Designing a minibinder against lumazine synthase

A phenylalanine stands out on the mostly helical site studied here on 6,7-dimethyl-8-ribityllumazine synthase, an enzyme of riboflavin biosynthesis. Other aromatic side chains and charges of both signs lie around it. Every structure and effect below comes from a model's prediction, and none has been measured.

Target: MRFAIVRSRFNAPITQALLDGARRGFADAKIESDLVDDYEVPGAFELPVAALWLAQTKKYNAIVCLGCVVRGQTPHFEYVAREAARGIADVALRTGTPVMFGVLTTDTLEQAQARADAAGASASSHAEAQTRSNKGYEAAQSAVDMALLRRKFDI

Starting binder: MREEILRRKEKAVRVAKEDGDDEAFFREMHEFMAAIMRAAEEGEFKPEYWDIVEEFKREVFGNV

Predicted starting complex, target first:
């Protein structure tokens, strides 16, 4: 099975931590690293179009979209998040390719860092548990689950 | 298709700048993105449409 990750460049330290988590999630699901392609877009607003292009290639069993939008960082931040969520769902419905929504929408940067388990932010004895709480890790696990579910229907 | 994308962009920008009606702005932004998505789905998407998207983002969100 082959997967794509599309990562927003906006809030790059956080979205990089989400990408790292997603790659760990695929590795733990026994997906070889060369079967996971990653792509970058400027921000969460671009995630739906990139996901649509990737789905149209028919190369991917599922797609993971990663982004981070924090209150006050951009005008109308809530509408960026709403449109990304709606557009990503629309891609999945129109193409039949599962598209996972790994976009953080938080009130503070600290909340986003906690949900992404930002690299080096946690030197705790619970590093494995924090990896599994990473939103990117969860999205990758869900992508594998959805790809397997879809294969079960032979579609 | 280019003409529709430009028309939708210009309308969304106008509504964003006119004030106070957040739902009208969301509706117009959604329609603008829907036009972009239709072009991409139909294989009609041109690289110049990204310039239209970037201009929209600059005029509405202040991103460059």
């Amino acid at each position: 099975m082959r997967f794509a990750i599309v990562r927003s460049r906006f809030n790059a330290p956080i979205t990089q931590a989400l990408l790292d988590g997603a790659r760990r999630g695929f590795a733990d699901a026994k997906i070889e690293s060369d079967l996971v392609d990653d792509y970058e877009v400027p921000g969460a607003f671009e995630l739906p179009v990139a996901a649509l292009w990737l789905a149209q290639t028919k190369k991917y069993n599922a797609i993971v979209c990663l982004g981070c939008v924090v209150r006050g960082q951009t005008p109308h931040f809530e509408y960026v998040a709403r449109e990304a969520a709606r557009g990503i769902a629309d891609v999945a419905l129109r193409t039949g390719t599962p598209v996972m929504f790994g976009v953080l929408t938080t009130d503070t940067l600290e909340q986003a860092q906690a949900r992404a388990d930002a690299a080096g932010a946690s030197a705790s004895s619970h590093a494995e548990a924090q990896t599994r709480s990473n939103k990117g890790y969860e999205a990758a696990q869900s992508a594998v689950d959805m790809a397997l579910l879809r294969r079960k229907f032979d579609i | 298709m280019r003409e529709e994308i430009l028309r939708r962009k210009e309308k969304a920008v106008r509504v964003a700048k006119e004030d106070g009606d957040d739902e009208a702005f969301f509706r117009e932004m959604h329609e603008f993105m829907a036009a972009i998505m239709r072009a991409a789905e139909e294989g009609e998407f041109k690289p110049e449409y990204w310039d239209i998207v970037e201009e929209f983002k600059r005029e509405v969100f202040g991103n460059v």

The starting binder has 64 residues, and the model cannot place it reliably on the target. All replacements are in the binder, and each variant is built from the best design so far and compared with it.

1. Phe25→Tyr + Phe26→Glu leaves the ranking essentially unchanged. Both positions are in the binder's second helix. With no dependable pose before or after, there are no contacts to interpret, and the starting design stays.

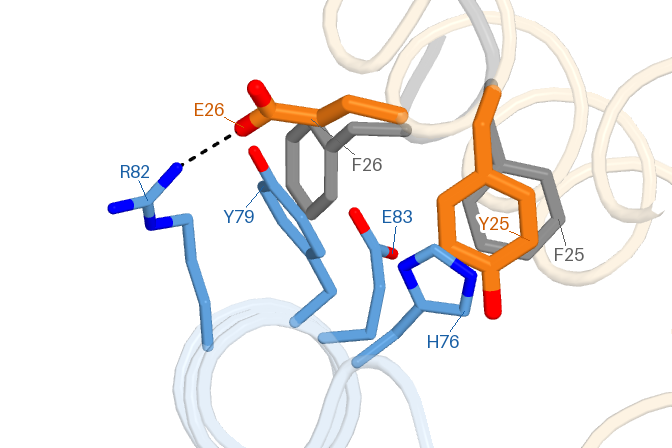
Phe25→Tyr and Phe26→Glu near target His76, Tyr79, Arg82 and Glu83, with old side chains gray, new ones orange and target residues blue. Throughout, dashed lines are the polar contacts of just the one model drawn; only those that persist from model to model count as bonds in the text.

2. Met33→Arg + Val53→Ile + Glu59→Asp scores above the starting design and is carried forward. A pose now emerges. Arg33, in the second helix, lies against target Phe45, Pro48 and Gly87 and forms salt bridges with target Glu83 and Asp90, despite the like charge of target Arg86 nearby. In the third helix, Ile53 meets target Phe45, while Asp59 has no lasting contact. Arginine's long stem and charged tip suit this mixed surface, though the gain belongs to the three replacements together.

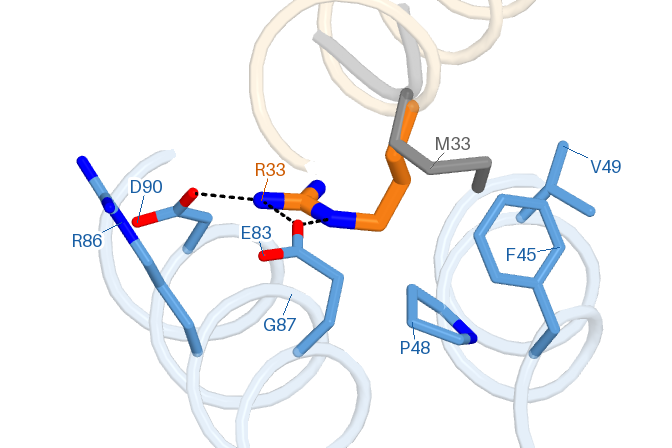
Met33→Arg with target Phe45, Pro48, Glu83, Arg86 and Asp90.

3. Phe26→Tyr + Met29→Phe + Phe56→Leu ranks higher and becomes the best design so far. Tyr26 keeps the old packing against target Tyr79, Arg82 and Glu83 and adds a hydrogen bond to that glutamate. Phe29 meets target Phe45, Tyr79 and Glu83 as methionine did, perhaps fitting better between the rings. Leu56 gives up contact with target Phe45, and Arg33 leaves target Pro48, but the combination outweighs these losses.

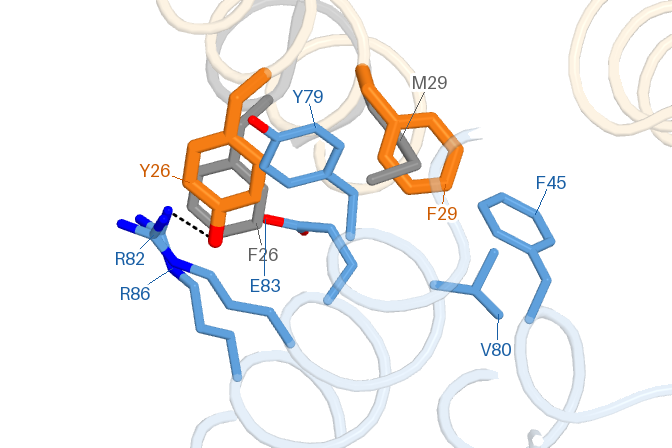
Phe26→Tyr and Met29→Phe with target Phe45, Tyr79, Arg82 and Glu83.

4. Tyr26→Trp + His30→Tyr + Glu54→Arg lowers predicted affinity and is dropped. Trp26 no longer reaches target Glu83. Tyr30 still rests on target Glu83 and Arg86 but lacks histidine's hydrogen bonds to them. Replacing Glu54 removes a like charge near target Glu46, yet Arg54 finds no partner. The lost hydrogen bonds may outweigh that relief.

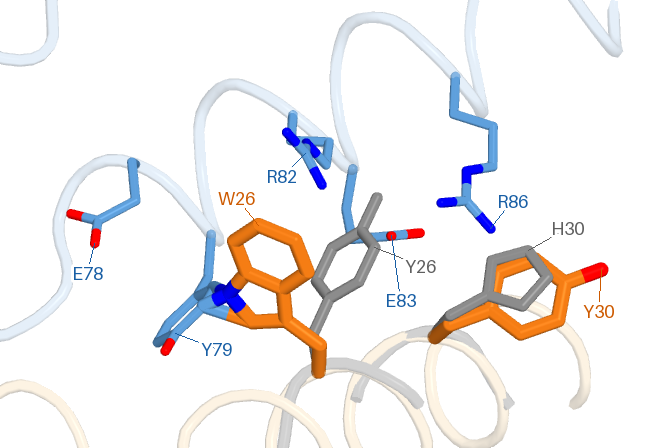
Tyr26→Trp and His30→Tyr with target Tyr79, Arg82, Glu83 and Arg86.

5. Arg33→Lys + Lys57→Arg + Gly62→Glu is strongly disfavored by the calculation, and the pose becomes uncertain. Lysine keeps the charge of Arg33 but lacks the broad guanidinium group that can span target Glu83 and Asp90. The variant also alters Lys57, which paired with target Glu46, and puts an acid in the loop grazing target Thr74. Any of these could be responsible.

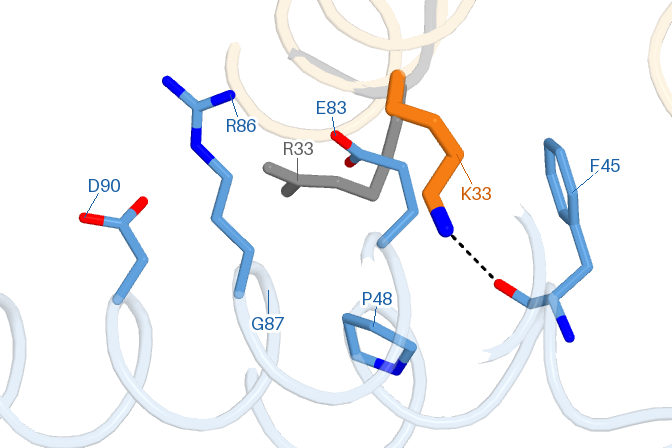
Arg33→Lys with target Phe45, Glu83, Arg86 and Asp90.

6. Tyr26→Met + Phe45→Leu + Ile53→Met scores far below the best design so far. Previously Tyr26 bonded to target Glu83, the binder's own loop residue Phe45 rested on target Trp53, and binder Ile53 met target Phe45. The variant has no reliable placement, so the damage cannot be traced to one site.

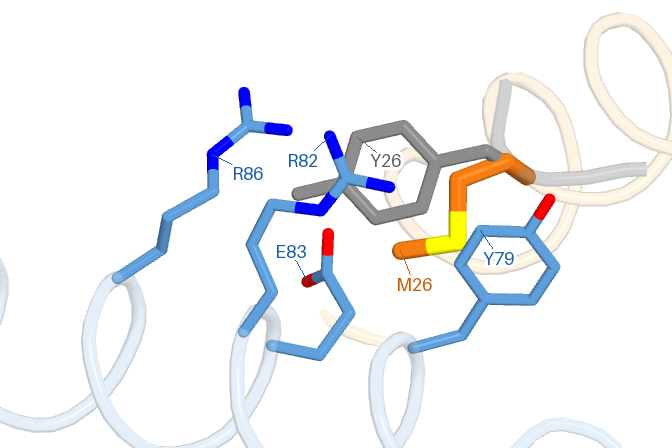
Tyr26→Met with target Tyr79, Arg82, Glu83 and Arg86.

7. Phe32→Val + Phe61→Gln makes binding much less likely, by the model, which can no longer settle on a pose. Phe32 had touched target Phe45. Phe61 had covered target His76 and Val80 while its backbone bonded to target Thr74. Trading these rings for a small side chain and a polar one probably removes too much hydrophobic surface.

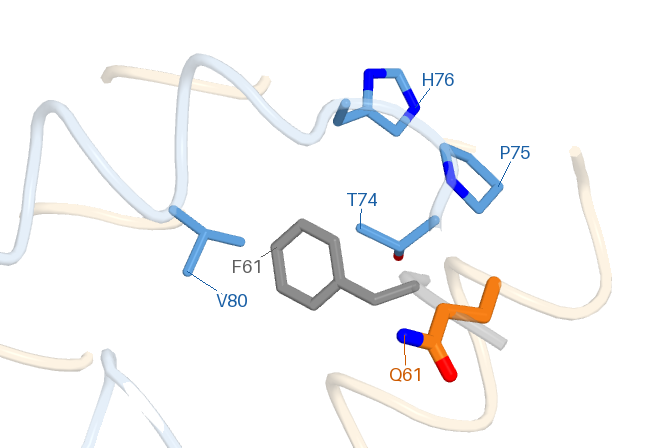
Phe61→Gln, with the variant laid onto the earlier design's pose, beside target Thr74, Pro75, His76 and Val80.

8. Asp22→Val + Phe29→Met + Gly62→His ranks far lower. Val22 loses the aspartate's contact with target Tyr79, while His62 gains one with target Pro75. Met29 still touches target Phe45 and Tyr79 but leaves target Glu83, against which Tyr26 and His30 also stop packing. Loosening around that glutamate may explain the fall.

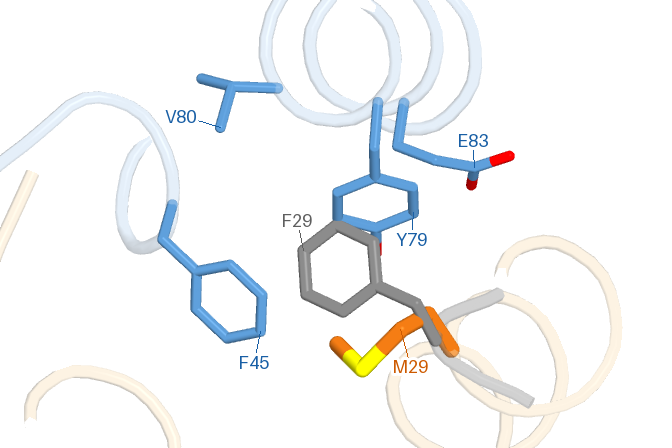
Phe29→Met with target Phe45, Tyr79, Val80 and Glu83.

9. With His30→Ile + Lys57→Glu, predicted affinity decreases sharply and no trustworthy pose remains. Isoleucine cannot make the side-chain hydrogen bonds that His30 offered target Glu83 and Arg86. Glu57 would face target Glu46 with a like charge where there had been a salt bridge. Both are plausible causes.

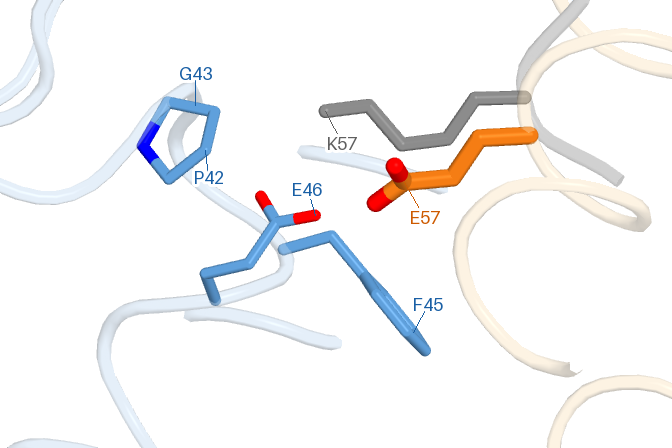
Lys57→Glu with target Pro42, Gly43, Phe45 and Glu46.

10. Tyr26→Ala is favored by the calculation and is kept. Alanine touches only target Tyr79, giving up the packing against target Arg82 and Glu83 and the hydrogen bond. This lone replacement shows that tyrosine is dispensable here. The contacts do not explain the gain, although alanine's preference for helices or reduced crowding might.

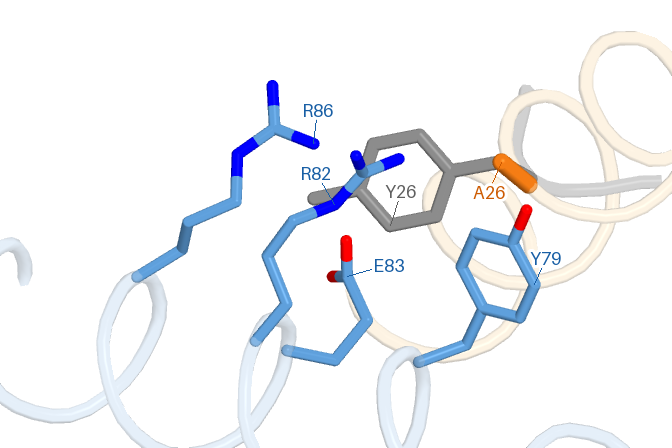
Tyr26→Ala with target Tyr79, Arg82, Glu83 and Arg86.

11. Phe25→Met + Val60→Gly + Val64→Asn scores below the new best design so far. Met25 still meets target His76 and Tyr79, and Asn64 still meets target Phe10 and Thr74. Gly60 only brushes target His76 and may weaken the third helix. Although Asp22 gains bonds to target Tyr79 and Arg82, both Phe29 and Ile53 leave target Phe45, which may be the greater cost.

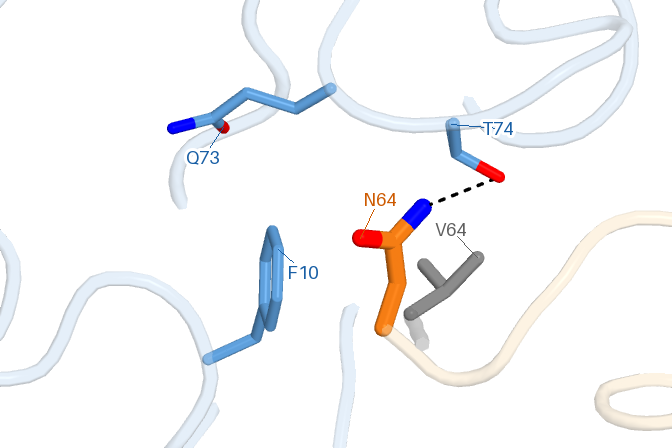
Val64→Asn with target Phe10, Gln73 and Thr74.

12. Arg33→Met on its own ranks lower. Methionine keeps some packing against target Glu83 but loses the salt bridge, the hydrogen bond to its backbone, and the contacts with target Phe45, Arg86 and Gly87. Lys57 and Phe61 now touch target Phe45, without making up the difference. The model prefers arginine here, probably for both its charge and its reach.

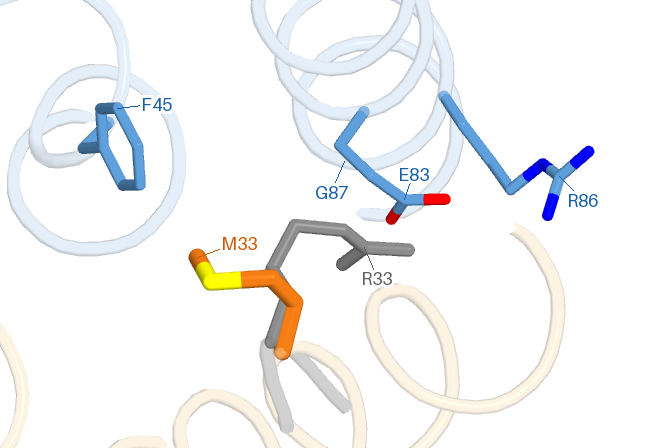
Arg33→Met with target Phe45, Glu83, Arg86 and Gly87.

13. Asp22→Phe + Phe32→Tyr + Arg33→Leu brings a steep drop in predicted affinity and leaves the placement unresolved. Leucine cannot pair with target Glu83. Since methionine at 33 still allowed a pose, the further damage may come from leucine's shape, the hydroxyl added near target Phe45, or the new ring near target Tyr79.

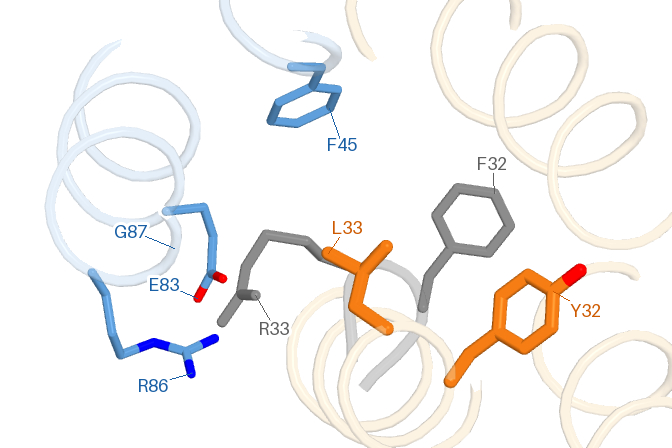
Arg33→Leu and Phe32→Tyr with target Phe45, Glu83, Arg86 and Gly87.

14. Glu3→Pro + Lys17→His scores far above the best design so far and takes its place. Neither old residue, both in the first helix, had a persistent target contact, and Pro3 has none either. His17 forms a hydrogen bond with target His76, a pairing that suits rings able to donate or accept. Ile36 also reaches target Phe45, while Ala40 leaves target Trp53 and Trp50 leaves target Val49. The new bond is an appealing explanation, but an indirect effect of proline cannot be excluded.

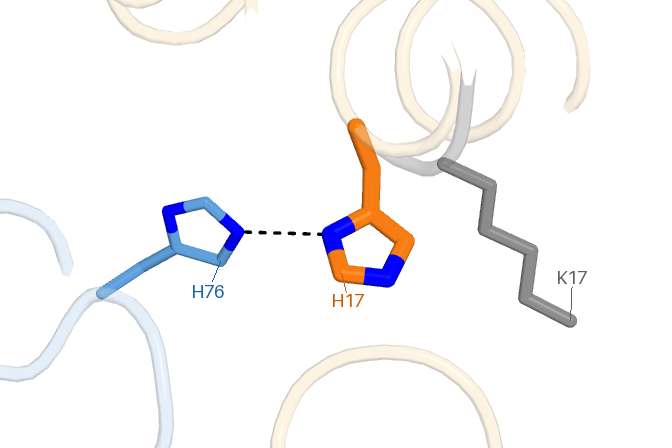
Lys17→His with target His76.

15. Lys57→Tyr is much less likely to bind, by the model. Tyrosine touches target Phe45 but abandons the packing and salt bridge with target Glu46. New contacts elsewhere, including Trp50 against that glutamate, do not compensate. With only one replacement made, the result suggests that the charge pair is worth more than another ring here.

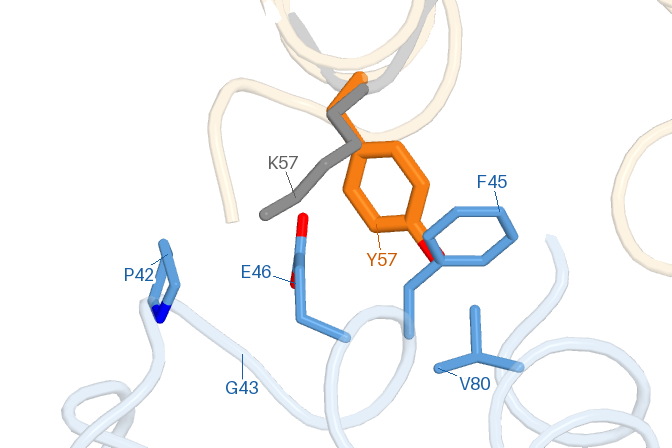
Lys57→Tyr with target Gly43, Phe45, Glu46 and Val80.

16. Asp22→Arg + Ala26→Leu + Phe45→Leu is heavily disfavored by the calculation. Arg22 only skims target Tyr79, as aspartate did, and binder Leu45 keeps the contact with target Trp53. Leu26 adds contact with target Arg82, while Arg33 pulls away from target Phe45 and Arg86. Bulk at 26 may shift the helix, but its effect is not isolated.

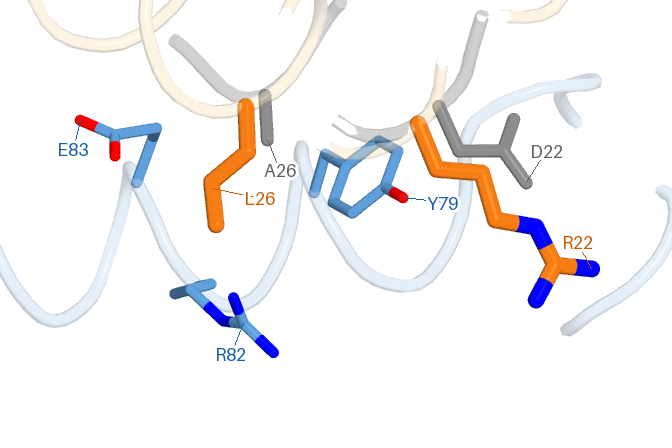
Ala26→Leu and Asp22→Arg with target Tyr79, Arg82 and Glu83.

The best design overall is variant 14, which ranks far above the start and has a confidently predicted interface. It carries Glu3→Pro + Lys17→His + Phe26→Ala + Met29→Phe + Met33→Arg + Val53→Ile + Phe56→Leu + Glu59→Asp.

Final binder: MRPEILRRKEKAVRVAHEDGDDEAFAREFHEFRAAIMRAAEEGEFKPEYWDIIEELKRDVFGNV

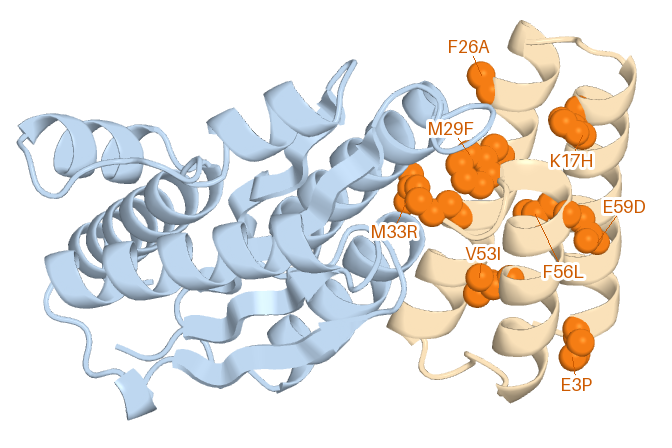
The final complex, with the target pale blue, the binder pale orange and side chains that differ from the start as orange spheres.

The predictions favor a binder that surrounds target Phe45 with hydrophobic side chains, here Phe29, Phe32, Ile36 and Ile53, and answers the neighboring acids with positive charge. Single replacements support Arg33, facing target Glu83 and Asp90, and Lys57, facing target Glu46. They also favor small alanine over tyrosine at binder position 26, beside target Tyr79.

Support for other positions comes from combined replacements. The favored design offers hydrogen bonds from His30 to target Glu83 and Arg86 and from His17 to target His76, with Phe25 and Phe61 packed around that target histidine. Other contacts appear in the model but were never varied: Met37 against target Pro48, Val49 and Leu52, Trp50 against target Trp53, and Glu41 paired with target Arg94.

The calculations argue against removing the positive charge at binder position 33 or 57, restoring bulk at 26, or stripping the rings from 32 and 61 together. Even a swap that preserves charge or adds a contact can belong to a variant with lower predicted affinity.